The site poses a mixed chemical problem: aromatic side chains sit among acidic and basic ones on neighbouring helices, and the loops between them offer backbone polar groups. A binder has to cover the greasy patches, pair with charges of both signs and avoid placing like charges together. The target is a bacterial nucleoside 2-deoxyribosyltransferase, and the binder is an 85-residue helical miniprotein. All structures and binding effects described here are computed predictions; nothing has been measured at the bench.

Target sequence: MMIYIAAPLFNDIERSRNHEFTISLEKEDFKVYLPQRDGGLFYEYIEQGFSIQDSRSYIFKKDIEAIDNSDIILCLLDGRVLDEGMCFELGYGFAKGKICIGYKTDHRTQDKFGNNIMIDCALKQIFNNRNELIKYICTLKNDHYAKNTYKDRTLV

Starting binder sequence: MSEEERRRLREAIRKLFEKHGIEAPDPEDMSDDDLLRLLEEIMREFAKEANRAREEGDGDKVVEIMDKYHEFYKLRRRLKELMEQ

This is the structural model for those sequences.
């Protein structure tokens, strides 16, 4: 199963957290697409002389292809404002039938009812503990395998 | 190990040279530093080619070239990681 990391990456804390999730999931034999690692880096393209427009369009294309090839979209929801890119990736993944899962440790939400309705309702589940999230994702892998095996059987 | 990873990387680079018709020394015969410089030169030439295609308004060609660039980008990243070990 392949997992796309939908997360902000604007500072070292965010990038480090994204990397730690990726390592933990790869230890469980998941394939992970981490945009900051596996996608194009905008500033490297600019430094190499690609145009701004081509660089932005190409990064978008690569990330969309990665979501299309993923089974799970893992959305990191921490921050005072939800990341715009993450929100778009969640919406796209949801529309494509992907399993969309949230992770949020910042309980200082602006609204006691949760995040924006469109975001929360697109997420199958939101976790506040990384190990519980990873265990849940592992059960999805096992359930997918069990369903496929059972589907091929006739109960006699 | 690291030695097996270096061998696999050089094989991947050789195959990519063949895929795109790039005339270059055999990666097995190159130092890590020389190979890194070669990869960076190839990537710069792809960037120039893409800019010419953009100037001609050929967006499909630009994407095609950027796919080639990205293939080399991934191999350059792996080489840099191995060189830091």
């Amino acid at each position: 199963m392949m997992i796309y990391i939908a997360a902000p990456l604007f500072n070292d804390i965010e990038r480090s957290r994204n990397h730690e999730f990726t390592i933990s999931l790869e230890k469980e034999d998941f394939k992970v697409y981490l945009p900051q690692r596996d996608g194009g880096l905008f500033y490297e393209y600019i430094e190499q002389g690609f145009s701004i427009q081509d660089s932005r369009s190409y990064i978008f294309k690569k990330d969309i292809e990665a979501i299309d090839n993923s089974d799970i979209i893992l959305c990191l929801l921490d921050g005072r404002v939800l990341d715009e890119g993450m929100c778009f990736e969640l919406g796209y993944g949801f529309a494509k039938g992907k399993i969309c899962i949230g992770y949020k440790t910042d309980h200082r939400t602006q609204d006691k009812f949760g995040n924006n309705i469109m975001i929360d309702c697109a997420l199958k589940q939101i976790f506040n503990n990384r190990n519980e999230l990873i265990k849940y994702i592992c059960t999805l892998k096992n359930d997918h395998y069990a369903k496929n095996t059972y589907k091929d059987r006739t109960l006699v | 190990m690291s030695e097996e990873e270096r061998r696999r990387l050089r094989e991947a680079i050789r195959k990519l040279f063949e895929k795109h018709g790039i005339e270059a020394p055999d990666p097995e015969d190159m130092s890590d530093d020389d190979l890194l410089r070669l990869l960076e030169e190839i990537m710069r030439e792809f960037a120039k080619e893409a800019n010419r295609a953009r100037e001609e308004g050929d967006g499909d060609k630009v994407v095609e070239i950027m796919d080639k660039y990205h293939e080399f980008y991934k191999l350059r990243r792996r080489l840099k990681e191995l060189m830091e070990q």

On the target, Y45, F50 and Y58 supply the aromatic surface, D38, E44 and D54 the negative charge, and R37, K61 and K62 the positive charge. The binder meets them with its helices 2 and 3. Each mutant below is compared with the current lead, meaning the best design up to that point.

Our calculations indicate that E49Q+K74R favors complex formation with the target, so this mutant becomes the current lead. E49 on helix 2 and K74 on helix 3 have no steady target contact, and neither do their replacements. The one recorded gain is elsewhere, where binder H70 now also touches the target's K62. The contacts don't really explain the improvement.

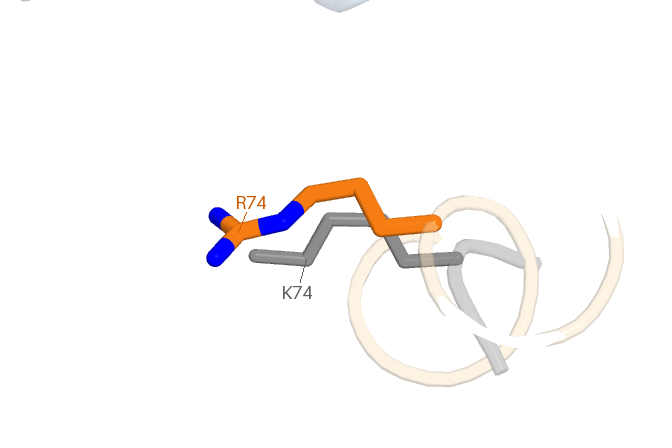
Close-up of K74R, with the old side chain in gray and the new one in orange; no target residue (these would be blue) is close enough to be drawn. These views use one predicted model apiece and draw its polar contacts as dashes; the discussion ignores those that don't recur across predictions.

When introduced into this binder, D67G+R76E is predicted to impair binding to the target severely, and the current lead stays. On helix 3, D67 hydrogen-bonds to the target's Y58 and forms a salt bridge with K61, while R76 pairs with E44. The mutant gives no reliable bound arrangement. Glycine has no side chain to replace the aspartate's contacts, and a glutamate at 76 would probably repel E44; the two effects can't be separated.

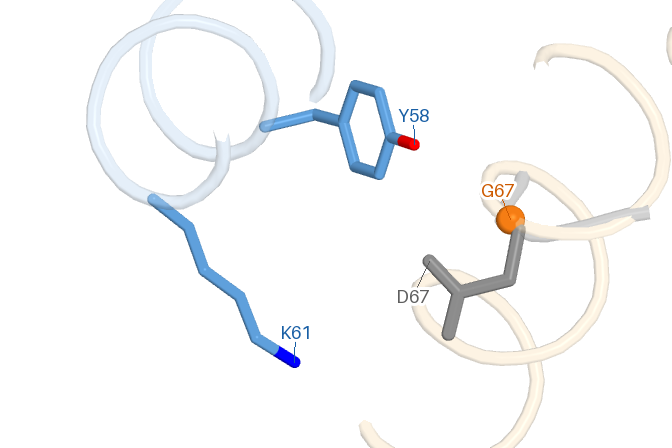
Close-up of D67G, with target residues Y58 and K61 drawn.

Now, when it comes to R44L+R54F, predicted binding to the target gets much worse, and the current lead is kept. Both residues are on helix 2. R44 only grazes the target's Q48, but R54 forms a salt bridge with D54. The model can't place this mutant dependably either. Phenylalanine can't pair with an aspartate's charge, which likely contributes, though R44L isn't ruled out.

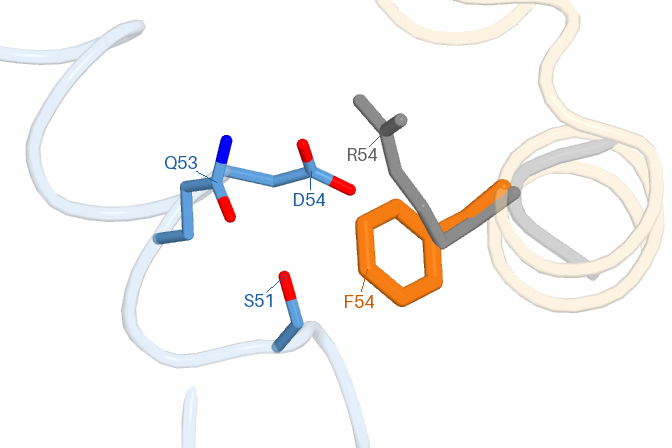
Close-up of R54F, with target residues S51, Q53 and D54 drawn.

Checked M43V+Y73F in silico; it looks like a binder downgrade, and the current lead is unchanged. V43 on helix 2 keeps the same marginal contact with the target's Q48 that M43 had. On helix 3, Y73 lies against G40, whereas F73 lies against E44. H70 loses its contact with K62, yet R74 gains a salt bridge with D38. With a contact lost and a salt bridge gained, the interface doesn't clearly account for the result.

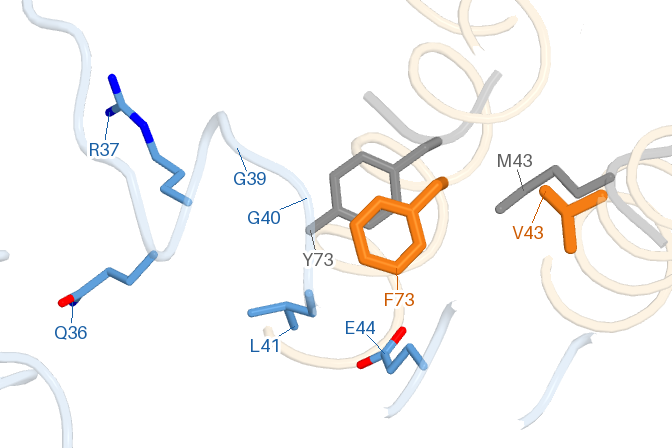
Close-up of Y73F and M43V, with target residues Q36, R37, G39, G40, L41 and E44 drawn.

Our calculations indicate that H70R+R77Y strongly favors complex formation with the target, and this mutant becomes the current lead. Both mutations are on helix 3. H70 already hydrogen-bonds to the backbone of the target's D38 and touches Y58 and K62. R70 keeps all of that and adds a hydrogen bond to Y58 and contacts with D38 and G39, despite sitting near the like charge of K62. R77 pairs with D38 but lies close to the equally positive R37; Y77 gives up that pairing, hydrogen-bonds to H19 and covers H19, Q36 and R37. Relief of the repulsion from R37 may help, but neither mutation is tested alone. The gain comes even though D67 loses its salt bridge with K61.

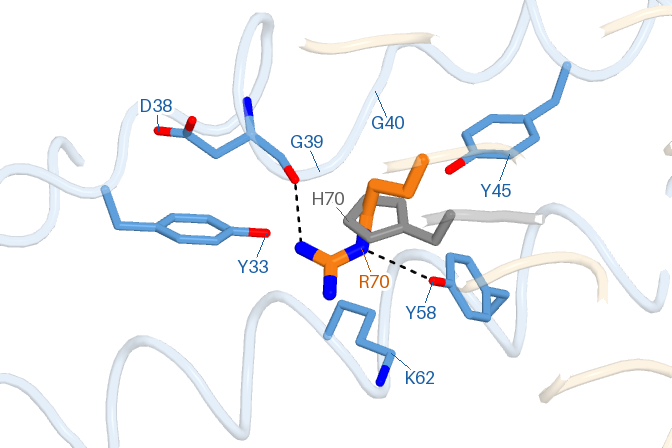
Close-up of H70R, with target residues Y33, D38, G39, G40, Y45, Y58 and K62 drawn.

When introduced into this binder, E40N+Y69F+R78I is predicted to improve binding to the target, and it becomes the current lead. On helix 2, E40 only brushes the target's Q48, while N40 hydrogen-bonds to it. On helix 3, F69 keeps the contacts of Y69 with Y45, Q48 and F50, and position 78 touches nothing before or after. Y73 also gains a hydrogen bond to the backbone of L41. The new polar contact at 40 is a plausible contributor, but the three mutations arrive together.

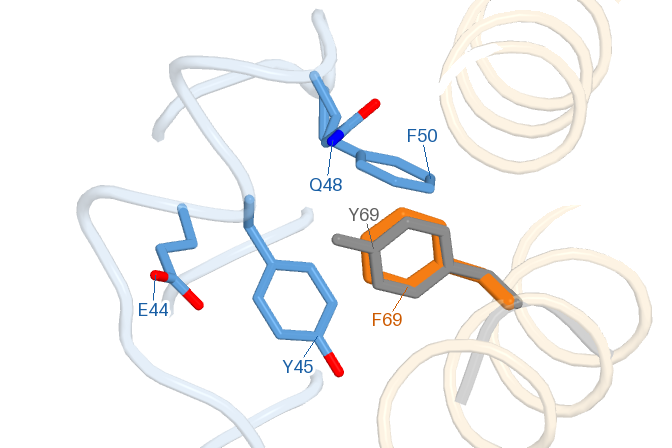
Close-up of Y69F, with target residues E44, Y45, Q48 and F50 drawn.

Now, when it comes to A47G+V62K+L82I, predicted binding to the target gets worse, so the current lead remains. On helix 2, A47 rests against the target's G49 and F50; G47 makes only marginal contact there, as expected from losing its side chain. On helix 3, K62 stays against D54 and adds a salt bridge, and position 82 has no steady contact in either form. R44 and Y73 also lose contacts, with Q48 and E44 respectively.

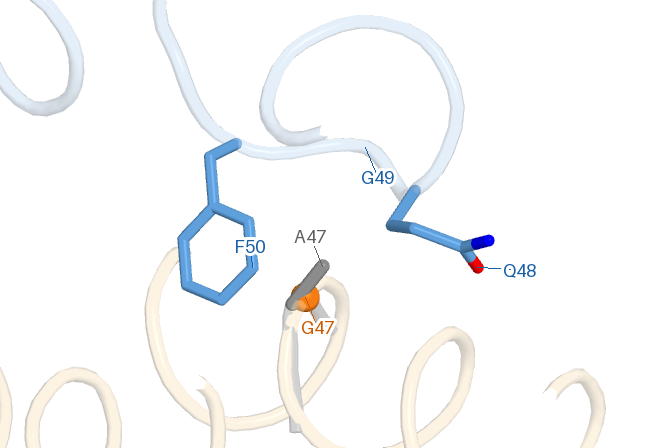
Close-up of A47G, with target residues Q48, G49 and F50 drawn.

Checked I42H+V62K in silico; it looks like a wash, and the current lead is retained. Position 42 on helix 2 has no steady target contact with either residue. K62 again forms a salt bridge with the target's D54, while R44 loses its packing against Q48. An exposed salt bridge may simply add little over the valine's contact.

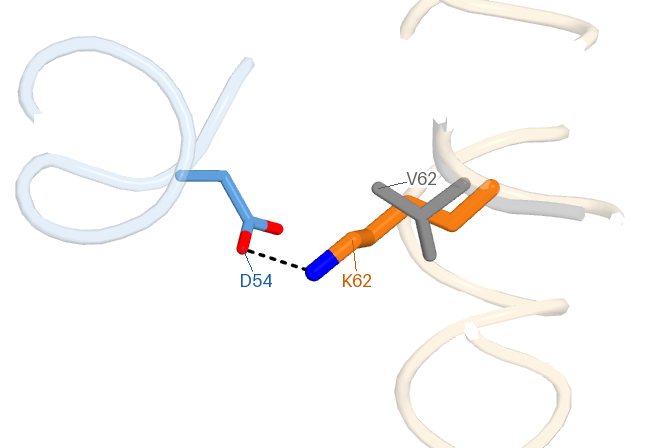
Close-up of V62K, with target residue D54 drawn.

Our calculations indicate that A47F+R70K strongly disfavors complex formation with the target, and the current lead stands. F47 still covers the target's G49 and F50 and reaches Q48 as well, but N40 and R44 lose their hydrogen bonds to Q48. K70 keeps the hydrogen bond to the backbone of D38 but loses the one to Y58, along with its contact with K62. The larger phenylalanine may crowd the area around Q48; how much each mutation costs is unknown.

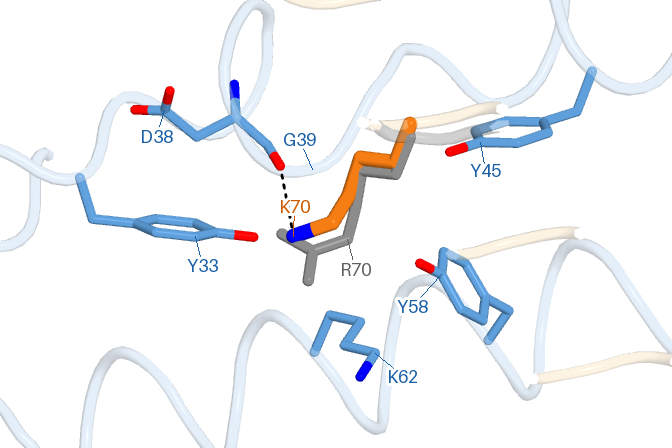
Close-up of R70K, with target residues Y33, D38, G39, Y45, Y58 and K62 drawn.

When introduced into this binder, F46Q+V62K is predicted to have no effect on binding to the target, and the current lead stays. F46 on helix 2 just grazes the target's F50, and so does Q46, so there is little to lose by making it polar. K62 forms its salt bridge with D54 here too.

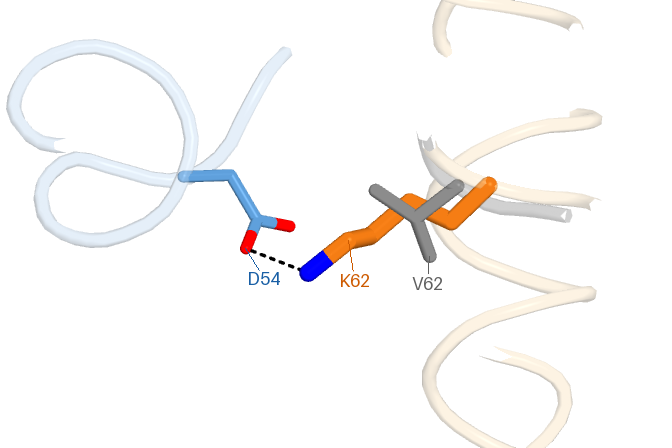
Close-up of V62K from the F46Q+V62K mutant, with target residue D54 drawn.

Now, when it comes to N51S+M66A, predicted binding to the target gets worse, and the current lead holds. On helix 2, N51 hydrogen-bonds to the backbone of the target's G49, and S51 makes no steady contact. On helix 3, M66 covers Y45, F50, D54 and Y58; the smaller A66 reaches only F50 and Y58, though its backbone hydrogen bond to Y58 survives. Both losses fit the result, and their shares can't be told apart.

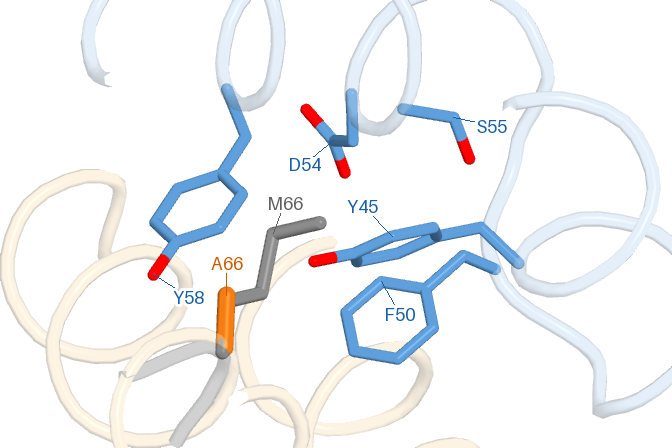
Close-up of M66A, with target residues Y45, F50, D54, S55 and Y58 drawn.

Checked E11V+V62K+Y73N in silico; it looks like a wash, and the current lead doesn't change. Position 11 on helix 1 is away from the target. Y73 hydrogen-bonds to E44 and to the backbone of Q36 and L41, and covers R37, G40 and E44; N73 keeps only the hydrogen bond to E44. K62 pairs with D54, and binder R76 gains a salt bridge with the target's E47. These gains may offset what N73 gives up.

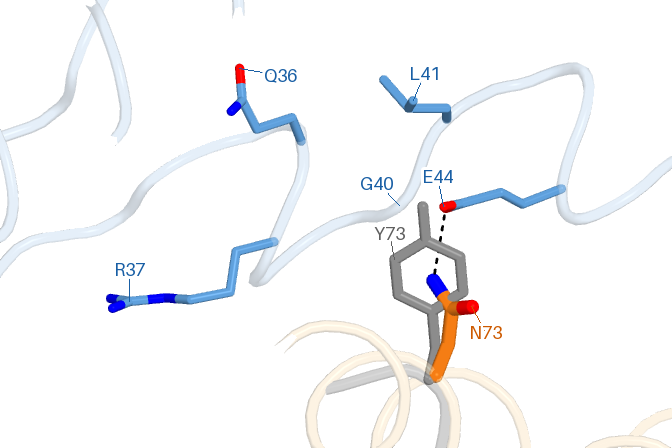
Close-up of Y73N, with target residues Q36, R37, G40, L41 and E44 drawn.

Our calculations indicate that M1S+F46Q is neutral toward complex formation with the target, leaving the current lead in place. M1 is in the binder's leading loop and touches nothing, as does S1. Position 46 only skims the target's F50 with either side chain, which fits the flat result.

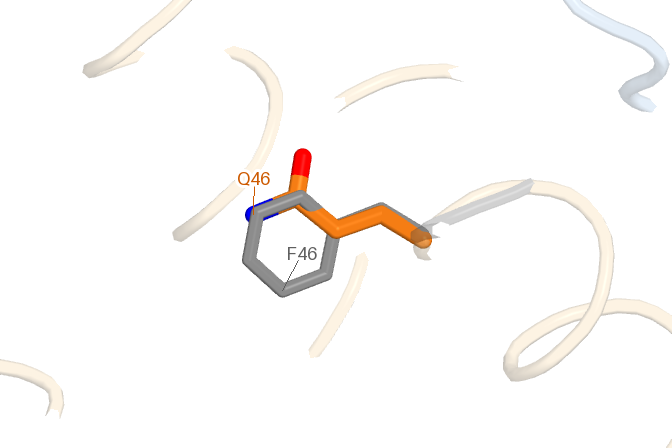
Close-up of F46Q, with no target residue close enough to be drawn.

When introduced into this binder, R44I+Y77Q is predicted to impair binding to the target severely, and the current lead stays. R44 packs against the target's Q48 and hydrogen-bonds to it through its backbone; I44 scarcely reaches it. Y77 hydrogen-bonds to H19 and Q36 and covers H19, Q36 and R37, whereas Q77 has no steady contact. Glutamine lacks the aromatic ring that covers this patch, a likely part of the loss.

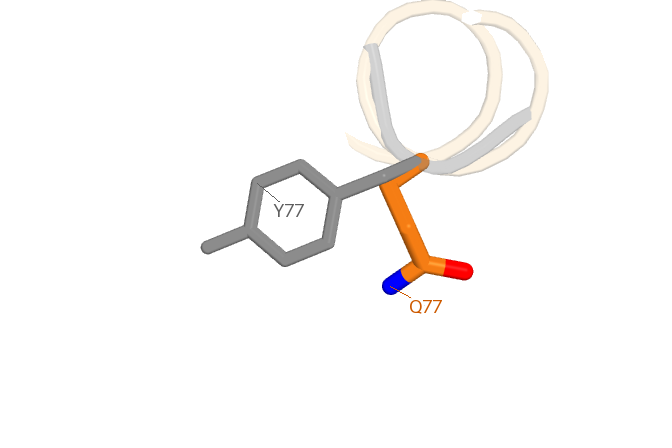
Close-up of Y77Q, with the old binder laid onto the new pose and no target residue close enough to be drawn.

Now, when it comes to M66D+R70Y, predicted binding to the target gets much worse, and the current lead is kept. M66 sits among the target's Y45, F50, D54 and Y58, and R70 holds D38 and Y58. No trustworthy bound arrangement emerges for the mutant. An aspartate at 66 would put a negative charge among aromatics and near D54, which is probably unfavorable; the effect of R70Y isn't isolated.

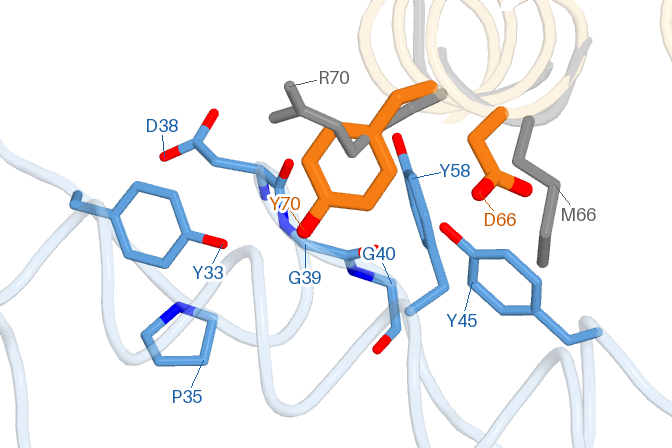
Close-up of R70Y and M66D, with the variant laid onto the earlier design's pose and target residues Y33, P35, D38, G39, G40, Y45 and Y58 drawn.

The overall best is the E40N+Y69F+R78I mutant, which also carries E49Q, K74R, H70R and R77Y. It is predicted to bind far better than the starting design, with a confidently modelled interface.

Final binder sequence: MSEEERRRLREAIRKLFEKHGIEAPDPEDMSDDDLLRLLNEIMREFAKQANRAREEGDGDKVVEIMDKFREFYRLRYILKELMEQ

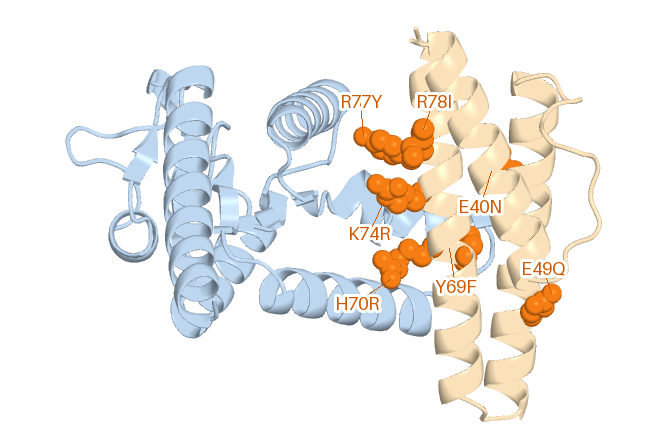
The whole final complex, with the target in pale blue, the binder in pale orange and the side chains that differ from the start as orange spheres.

Taken together, the predictions favor a binder that matches this surface patch by patch. Beside the target's Y45, F50 and Y58, they favor a flexible nonpolar side chain at 66 and an aromatic at 69, where the hydroxyl appears dispensable. Position 47 seems to want something small but not absent: alanine does better than the mutants carrying glycine or phenylalanine, though both come with other mutations. Arginine suits 54 and 76, facing D54 and E44, and aspartate suits 67, near Y58 and the lysines. Asparagine fits 51, against the G49 backbone. Arginine at 70 and tyrosine at 77 look like the strongest pair, although neither is tested alone. Positions 46 and 62 tolerate change, and 73 is unsettled, since phenylalanine comes with a loss and asparagine with no change. What to avoid is acid facing acid, bare positions where a side chain makes contact, and loss of the aromatic at 77.